Side-chain swaps in a nanobody designed against a phosphopantetheine attachment site

The target was the phosphopantetheine attachment site from Noviherbaspirillum humi.

Target sequence: MTTTADLDPGLLAQVGTLLVHVLGLQKDECALRAETPLLHHLPQLDSMGVMQLLTALEEQFGIAVDDSDISSATFETLGSLTAYVAAARQA

Starting nanobody, numbered sequentially rather than by an antibody scheme: QVQLQESGGGLVQAGGSLRLSCKASGIIVSRYIMTWYRQAPGKERELVALILADGIAFTVDSVKGRFTISRDNVQNTVYLEMNNLKPEDTAVYYCNARRFRTSIHYWGQGTQVTVSS

All structures and outcomes were computed, with a prediction rather than an experiment deciding each comparison.

The first candidate carried L50Q in CDR2. The starting design could not be placed reliably on the target, so the contacts of its Leu50 were unknown. With that design as the baseline, the swap lowered predicted affinity. The candidate's placement was also uncertain, leaving no structural explanation for the cost of this polar amide.

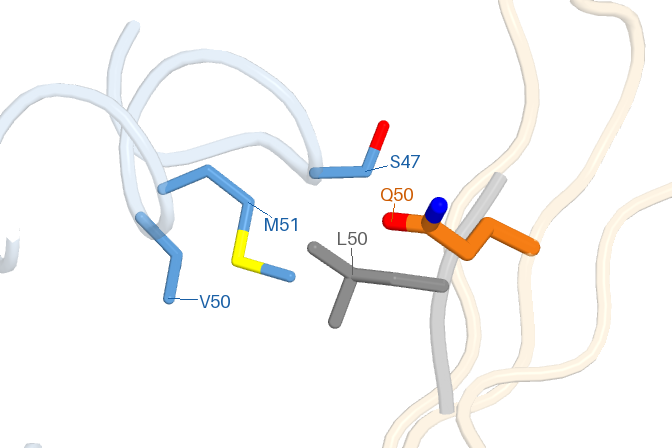
L50Q near target Ser47, Val50 and Met51, with the old side chain in gray, the new one in orange and target residues in blue. These views use one predicted model apiece and draw its polar contacts as dashes; some don't hold up in repeat predictions, and the text doesn't count them.

Y32F/T35A removed two hydroxyl groups from CDR1, again at positions with no assignable contacts. The computed verdict was a loss. No dependable binding mode emerged, the two swaps could not be separated, and the starting design remained the running best.

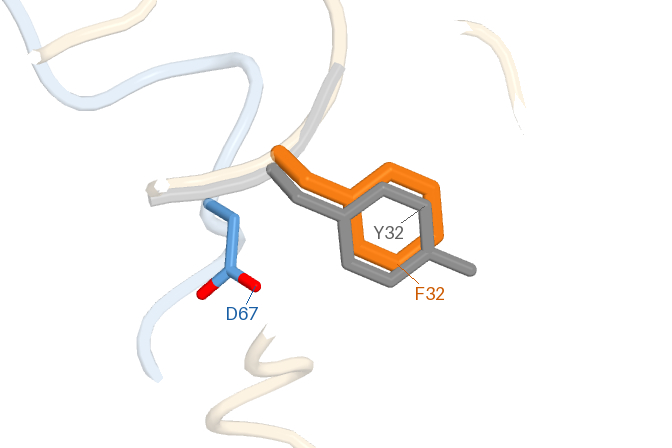
Y32F with target Asp67.

T59L/R99S changed Thr59 in CDR2 and Arg99 in CDR3, whose partners were likewise unknown. The pair left the modelled hold on the target tighter, and the candidate became the running best. The complex was now well defined, with binder Leu59 hydrogen-bonded to target Ser47, backbone to backbone, and binder Ser99 grazing target Asp67. A backbone bond does not require leucine, so any benefit of that side chain may have been indirect, and neither swap could be credited alone.

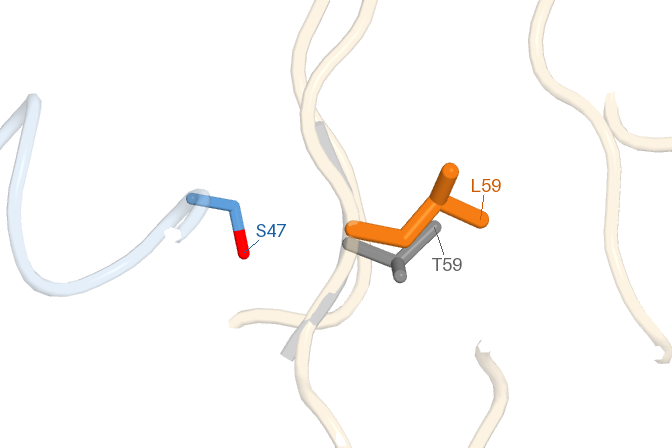
T59L with target Ser47.

R98P/F100Y altered CDR3. Binder Arg98 had lightly touched target Thr55, Glu58 and Asp67, while binder Phe100 lay against target Met51, Leu54, Glu58, Val65 and Asp67, with a backbone hydrogen bond to the last. After these swaps, the binder was predicted to hold on far more loosely than the running best. It no longer had a reliable position. Proline may have distorted the loop, or the added hydroxyl may have suited the partly nonpolar site poorly.

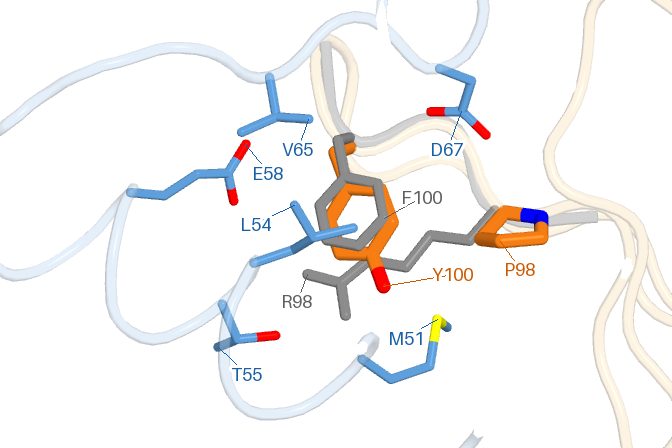
R98P/F100Y with target Met51, Leu54, Glu58, Val65 and Asp67.

I33P/F100Y combined the same change at Phe100 with a proline in CDR1, where Ile33 had rested on target Asp67 and Ile70. The predicted effect was a much looser hold. The binding mode again became uncertain. Proline removes a backbone hydrogen-bond donor and offers less nonpolar reach than isoleucine, but its share of the loss was not isolated.

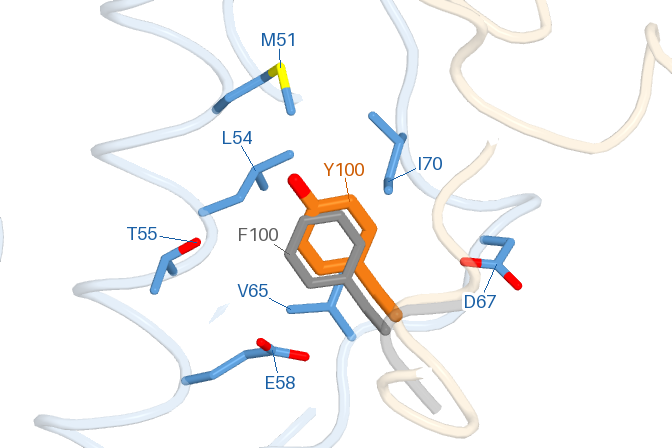
F100Y with target Met51, Leu54, Glu58, Val65, Asp67 and Ile70.

I56T/R101K replaced CDR2 Ile56, which touched target Ser72, and CDR3 Arg101, which had a backbone-to-backbone hydrogen bond with target Val65 and a salt bridge with target Asp66. Relative to the running best, the pair raised predicted affinity and was carried forward. Binder Thr56 kept the packing and Lys101 the backbone bond, although the salt bridge disappeared. The contacts did not explain the gain, though threonine may be a better neighbor for a polar serine.

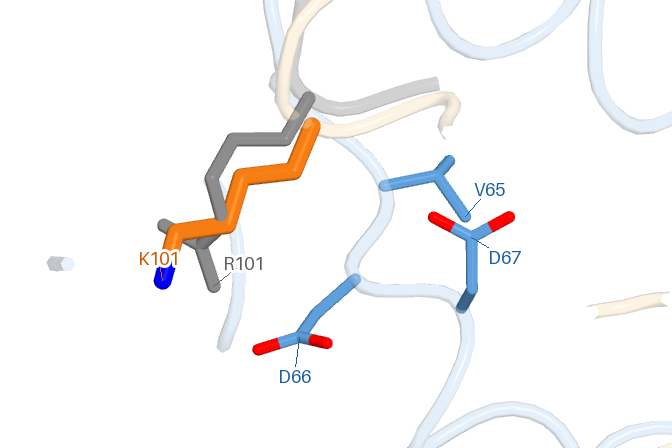
R101K with target Val65, Asp66 and Asp67.

F100Y was next tried alone, with binder Phe100 still lying against target Met51, Leu54, Glu58, Val65 and Asp67. The computed verdict was a large loss. One added hydroxyl was enough to leave the binder without a dependable placement, suggesting that the ring's site lacked room or a polar partner for it. This swap could therefore have accounted for both earlier losses involving proline.

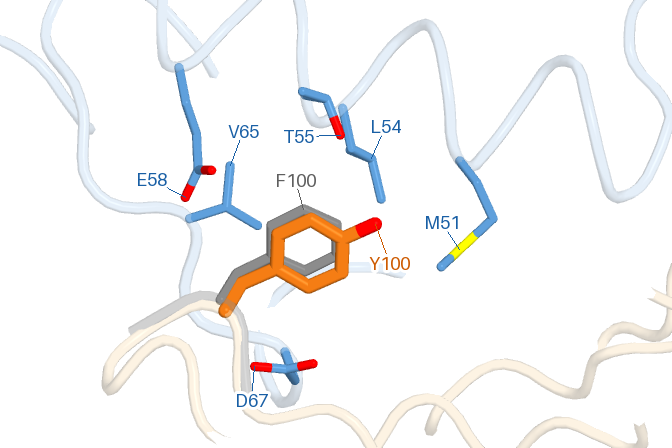
F100Y with target Met51, Leu54, Thr55, Glu58, Val65 and Asp67.

T56Y/F100Y repeated that swap and also enlarged binder Thr56, the neighbor of target Ser72. Together they left the modelled hold looser than that of the running best. This time the complex stayed defined: binder Tyr56 reached target Leu39, His40 and Ser72 and hydrogen-bonded to the histidine, perhaps offsetting part of the penalty. Binder Tyr100 kept the old ring's contacts except target Met51. Binder Leu47 also lost that methionine, binder Leu50 shifted to it from target Val50, and binder Leu59 lost its bond to target Ser47.

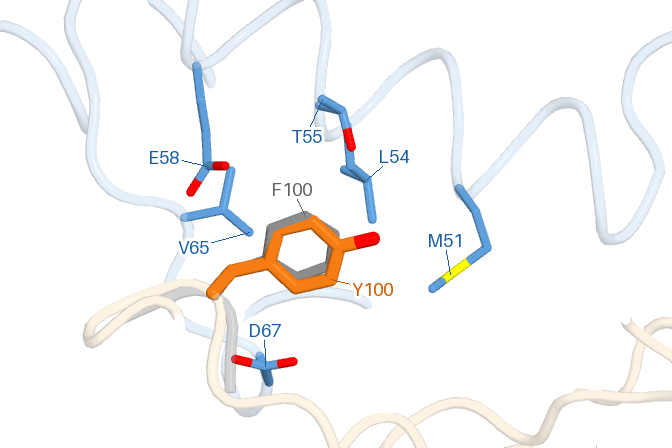
F100Y with target Met51, Leu54, Glu58, Val65 and Asp67.

R31Y/I33L/F100L exchanged the broadly packed Phe100 ring for leucine and changed two CDR1 residues: Arg31, which brushed target Asp67 and Ser68, and Ile33, which rested on target Ile70. The resulting binder was expected to hold on far more loosely than the running best. It could not be placed with confidence. Both leucines preserved nonpolar character, so side-chain shape may have mattered, as may the loss of a positive charge beside an aspartate.

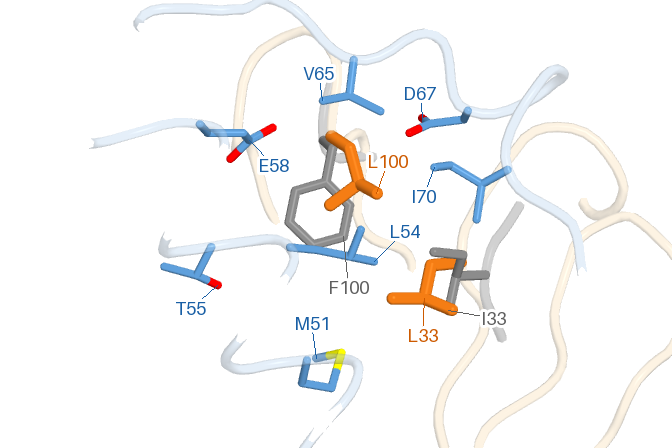
I33L/F100L with target Met51, Leu54, Val65, Asp67 and Ile70.

A57P changed a CDR2 alanine that had no persistent contact with the target. The predicted effect was a tighter hold, and the swap was kept. Binder Pro57 made no steady contact either, but binder Lys101 gained a salt bridge with target Asp66. Because proline restricts backbone rotation, it may have steadied CDR2 in a shape that seated the whole binder better.

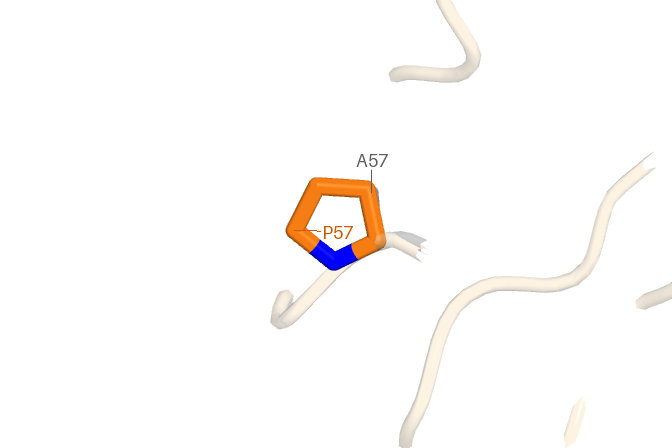
A57P, with no target residue close enough to be drawn.

T102L/S103R/I104V replaced three consecutive CDR3 residues, none in steady contact with the target. The swaps raised predicted affinity over the baseline and gave a new running best. Of the three, only Arg103 engaged the target, through a salt bridge with target Glu58. Binder Leu50 and Arg98 gained packing against target Met51, and binder Ser99 hydrogen-bonded to target Asp67, while binder Ala53 and Asp54 lost their respective links to target Ser68 and Ser72. Added positive charge facing an acidic surface was a plausible contributor, although no swap was tested alone.

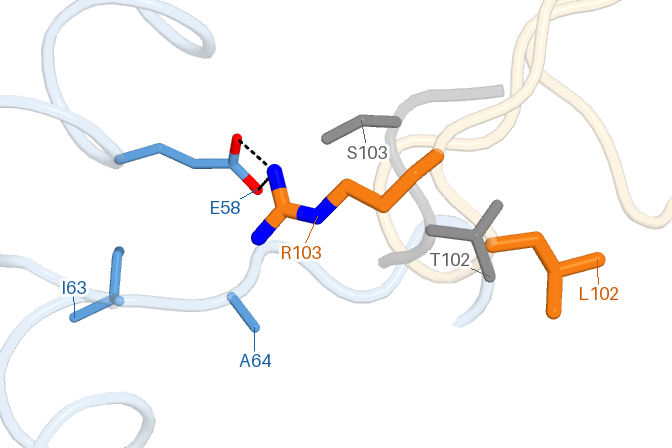
T102L/S103R with target Glu58, Ile63 and Ala64.

A53G/R103G removed the side chains of CDR2 Ala53, which only skimmed target Asp67 and Ser68, and CDR3 Arg103, the partner of target Glu58. The computed verdict was a loss. Neither glycine made a lasting contact, and binder Leu50 came away from target Met51. The missing salt bridge offered one likely reason, and greater flexibility in both loops another.

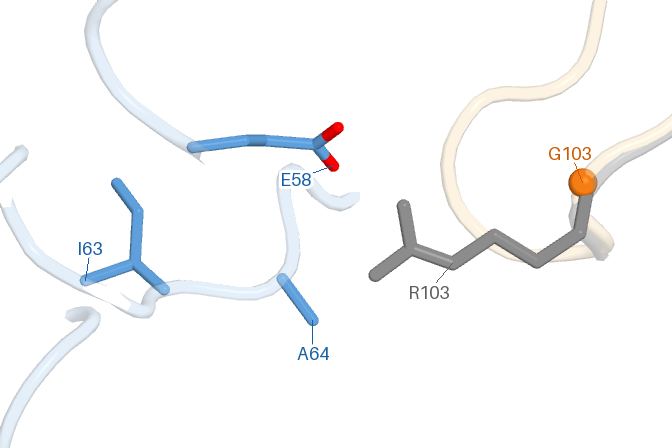
R103G with target Glu58, Ile63 and Ala64.

T56V put a methyl group in place of the hydroxyl of binder Thr56, beside target Ser72. It left the modelled hold far looser than that of the running best. Binder Val56 still touched the serine, and binder Ile33, Asp54 and Phe100 even regained contacts, but framework Val48 and Asp61 lost backbone hydrogen bonds to target Ser47 and Asp46, respectively. As valine and threonine are similar in size, polarity at this position may have helped orient the binder, a reading consistent with the earlier isoleucine and tyrosine variants.

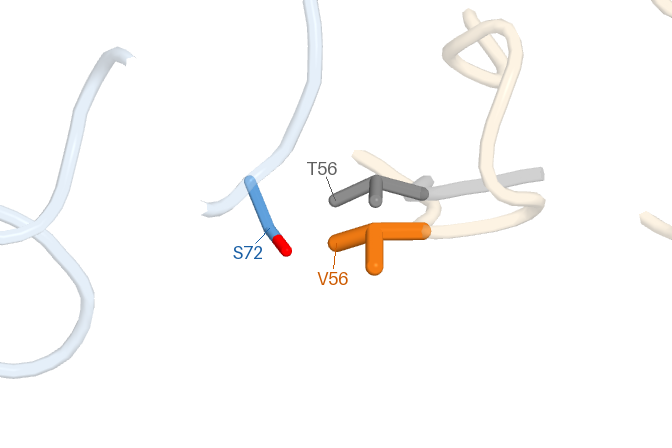
T56V with target Ser72.

F100K/K101Y changed two closely engaged CDR3 residues. Phe100 lay against target Met51, Leu54, Glu58 and Val65, Lys101 had a backbone bond with target Val65 and a salt bridge with target Asp66, and both made backbone hydrogen bonds to target Asp67. After the swaps, the binder was predicted to hold on more tightly than the running best, which it replaced. Binder Lys100 packed against target Val65 and Asp66 and took over the salt bridge, whereas binder Tyr101 had no steady contact. Binder Ile33 gained a backbone bond to target Asp67 and packing with it and target Ile70, while binder Arg98 lost target Met51 and binder Ser99 lost its hydrogen bond. The loop had probably rearranged, preserving the charge pair and letting CDR1 approach, so the aromatic ring at position 100 was dispensable in this setting.

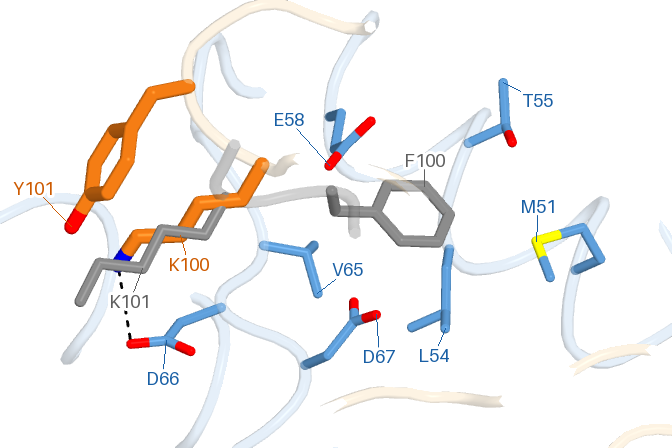
F100K/K101Y with target Met51, Leu54, Glu58, Val65, Asp66 and Asp67.

Y32S/I33N/D54P altered CDR1 and CDR2. Binder Tyr32 had grazed target Asp67, binder Ile33 had engaged target Asp67 and Ile70, and binder Asp54 had touched target Ser71 while hydrogen-bonding to the side chain and backbone of target Ser72. The predicted effect was a much looser hold. No reliable complex remained. Asparagine may have spoiled the nonpolar packing, and proline could not supply the aspartate's hydrogen bonds, but the individual costs were unresolved.

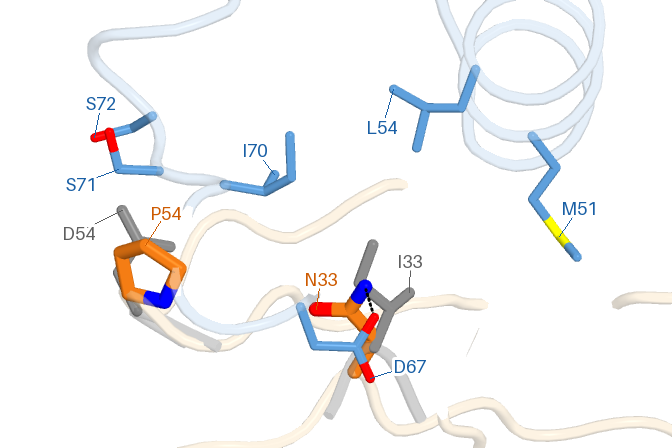
I33N/D54P with target Asp67, Ile70, Ser71 and Ser72.

A53R/L59T enlarged binder Ala53, now resting on target Ser68, and restored threonine at binder position 59, whose backbone bonded to target Ser47. Against the running best, the pair sharply lowered predicted affinity. The binder's position became uncertain. Arginine may have been too bulky for the alanine's site, or the reversion may have removed indirect support from leucine.

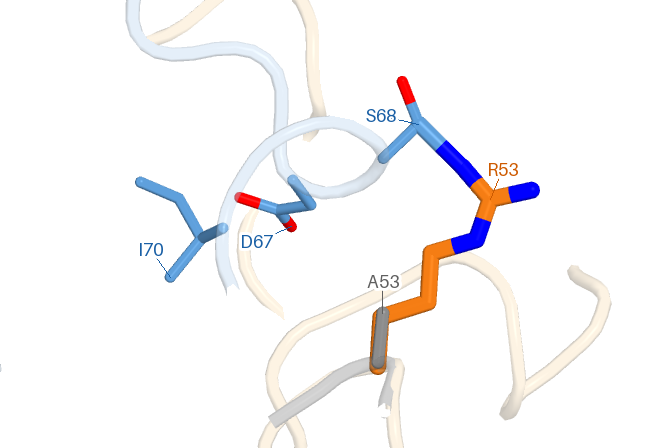
A53R with target Asp67, Ser68 and Ile70.

The best design overall was the candidate that introduced F100K/K101Y. It differed from the start by I56T/A57P/T59L/R99S/F100K/R101Y/T102L/S103R/I104V, had a confidently modelled interface and was predicted to bind far better.

Final sequence: QVQLQESGGGLVQAGGSLRLSCKASGIIVSRYIMTWYRQAPGKERELVALILADGTPFLVDSVKGRFTISRDNVQNTVYLEMNNLKPEDTAVYYCNARSKYLRVHYWGQGTQVTVSS

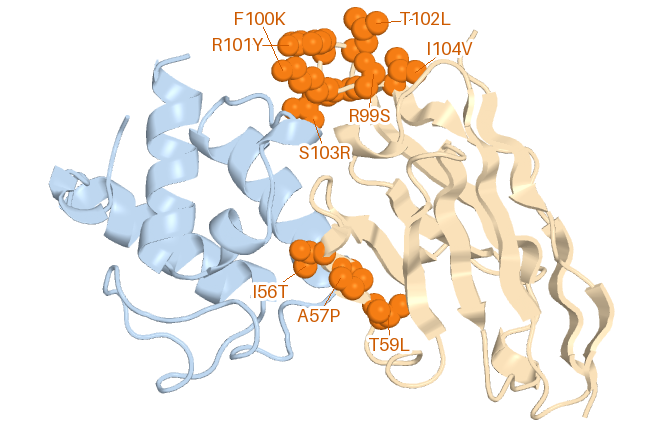
The final complex, with the target in pale blue, the binder in pale orange and side chains that differ from the start as orange spheres.

Taken together, the predictions favored nonpolar packing supported by backbone hydrogen bonds and positive charge. Binder Leu47, Leu50 and Phe58 covered the target surface around Ser47, Val50 and Met51, binder Leu52 met target Ile70, Ser71 and Phe75, and binder Ile33 met target Asp67 and Ile70. Binder Val48, Leu59, Val60 and Asp61 supplied backbone bonds to target Asp46 and Ser47. Several of these positions were never varied, so their roles rested on the modelled structure alone.

In CDR2, the predictions favored small Ala53, polar Asp54 and Thr56 beside target Ser72, and rigid Pro57. In CDR3, they favored basic side chains, with Arg98 pairing with target Glu58 and Asp67 and Lys100 with target Asp66. The clearest swaps to avoid were valine at binder position 56 and tyrosine at 100, followed by glutamine at 50. Proline at 33, 54 or 98, other replacements of Ile33, leucine at 100, arginine at 53 and glycine at 53 and 103 were also disfavored, but were tested only in combination.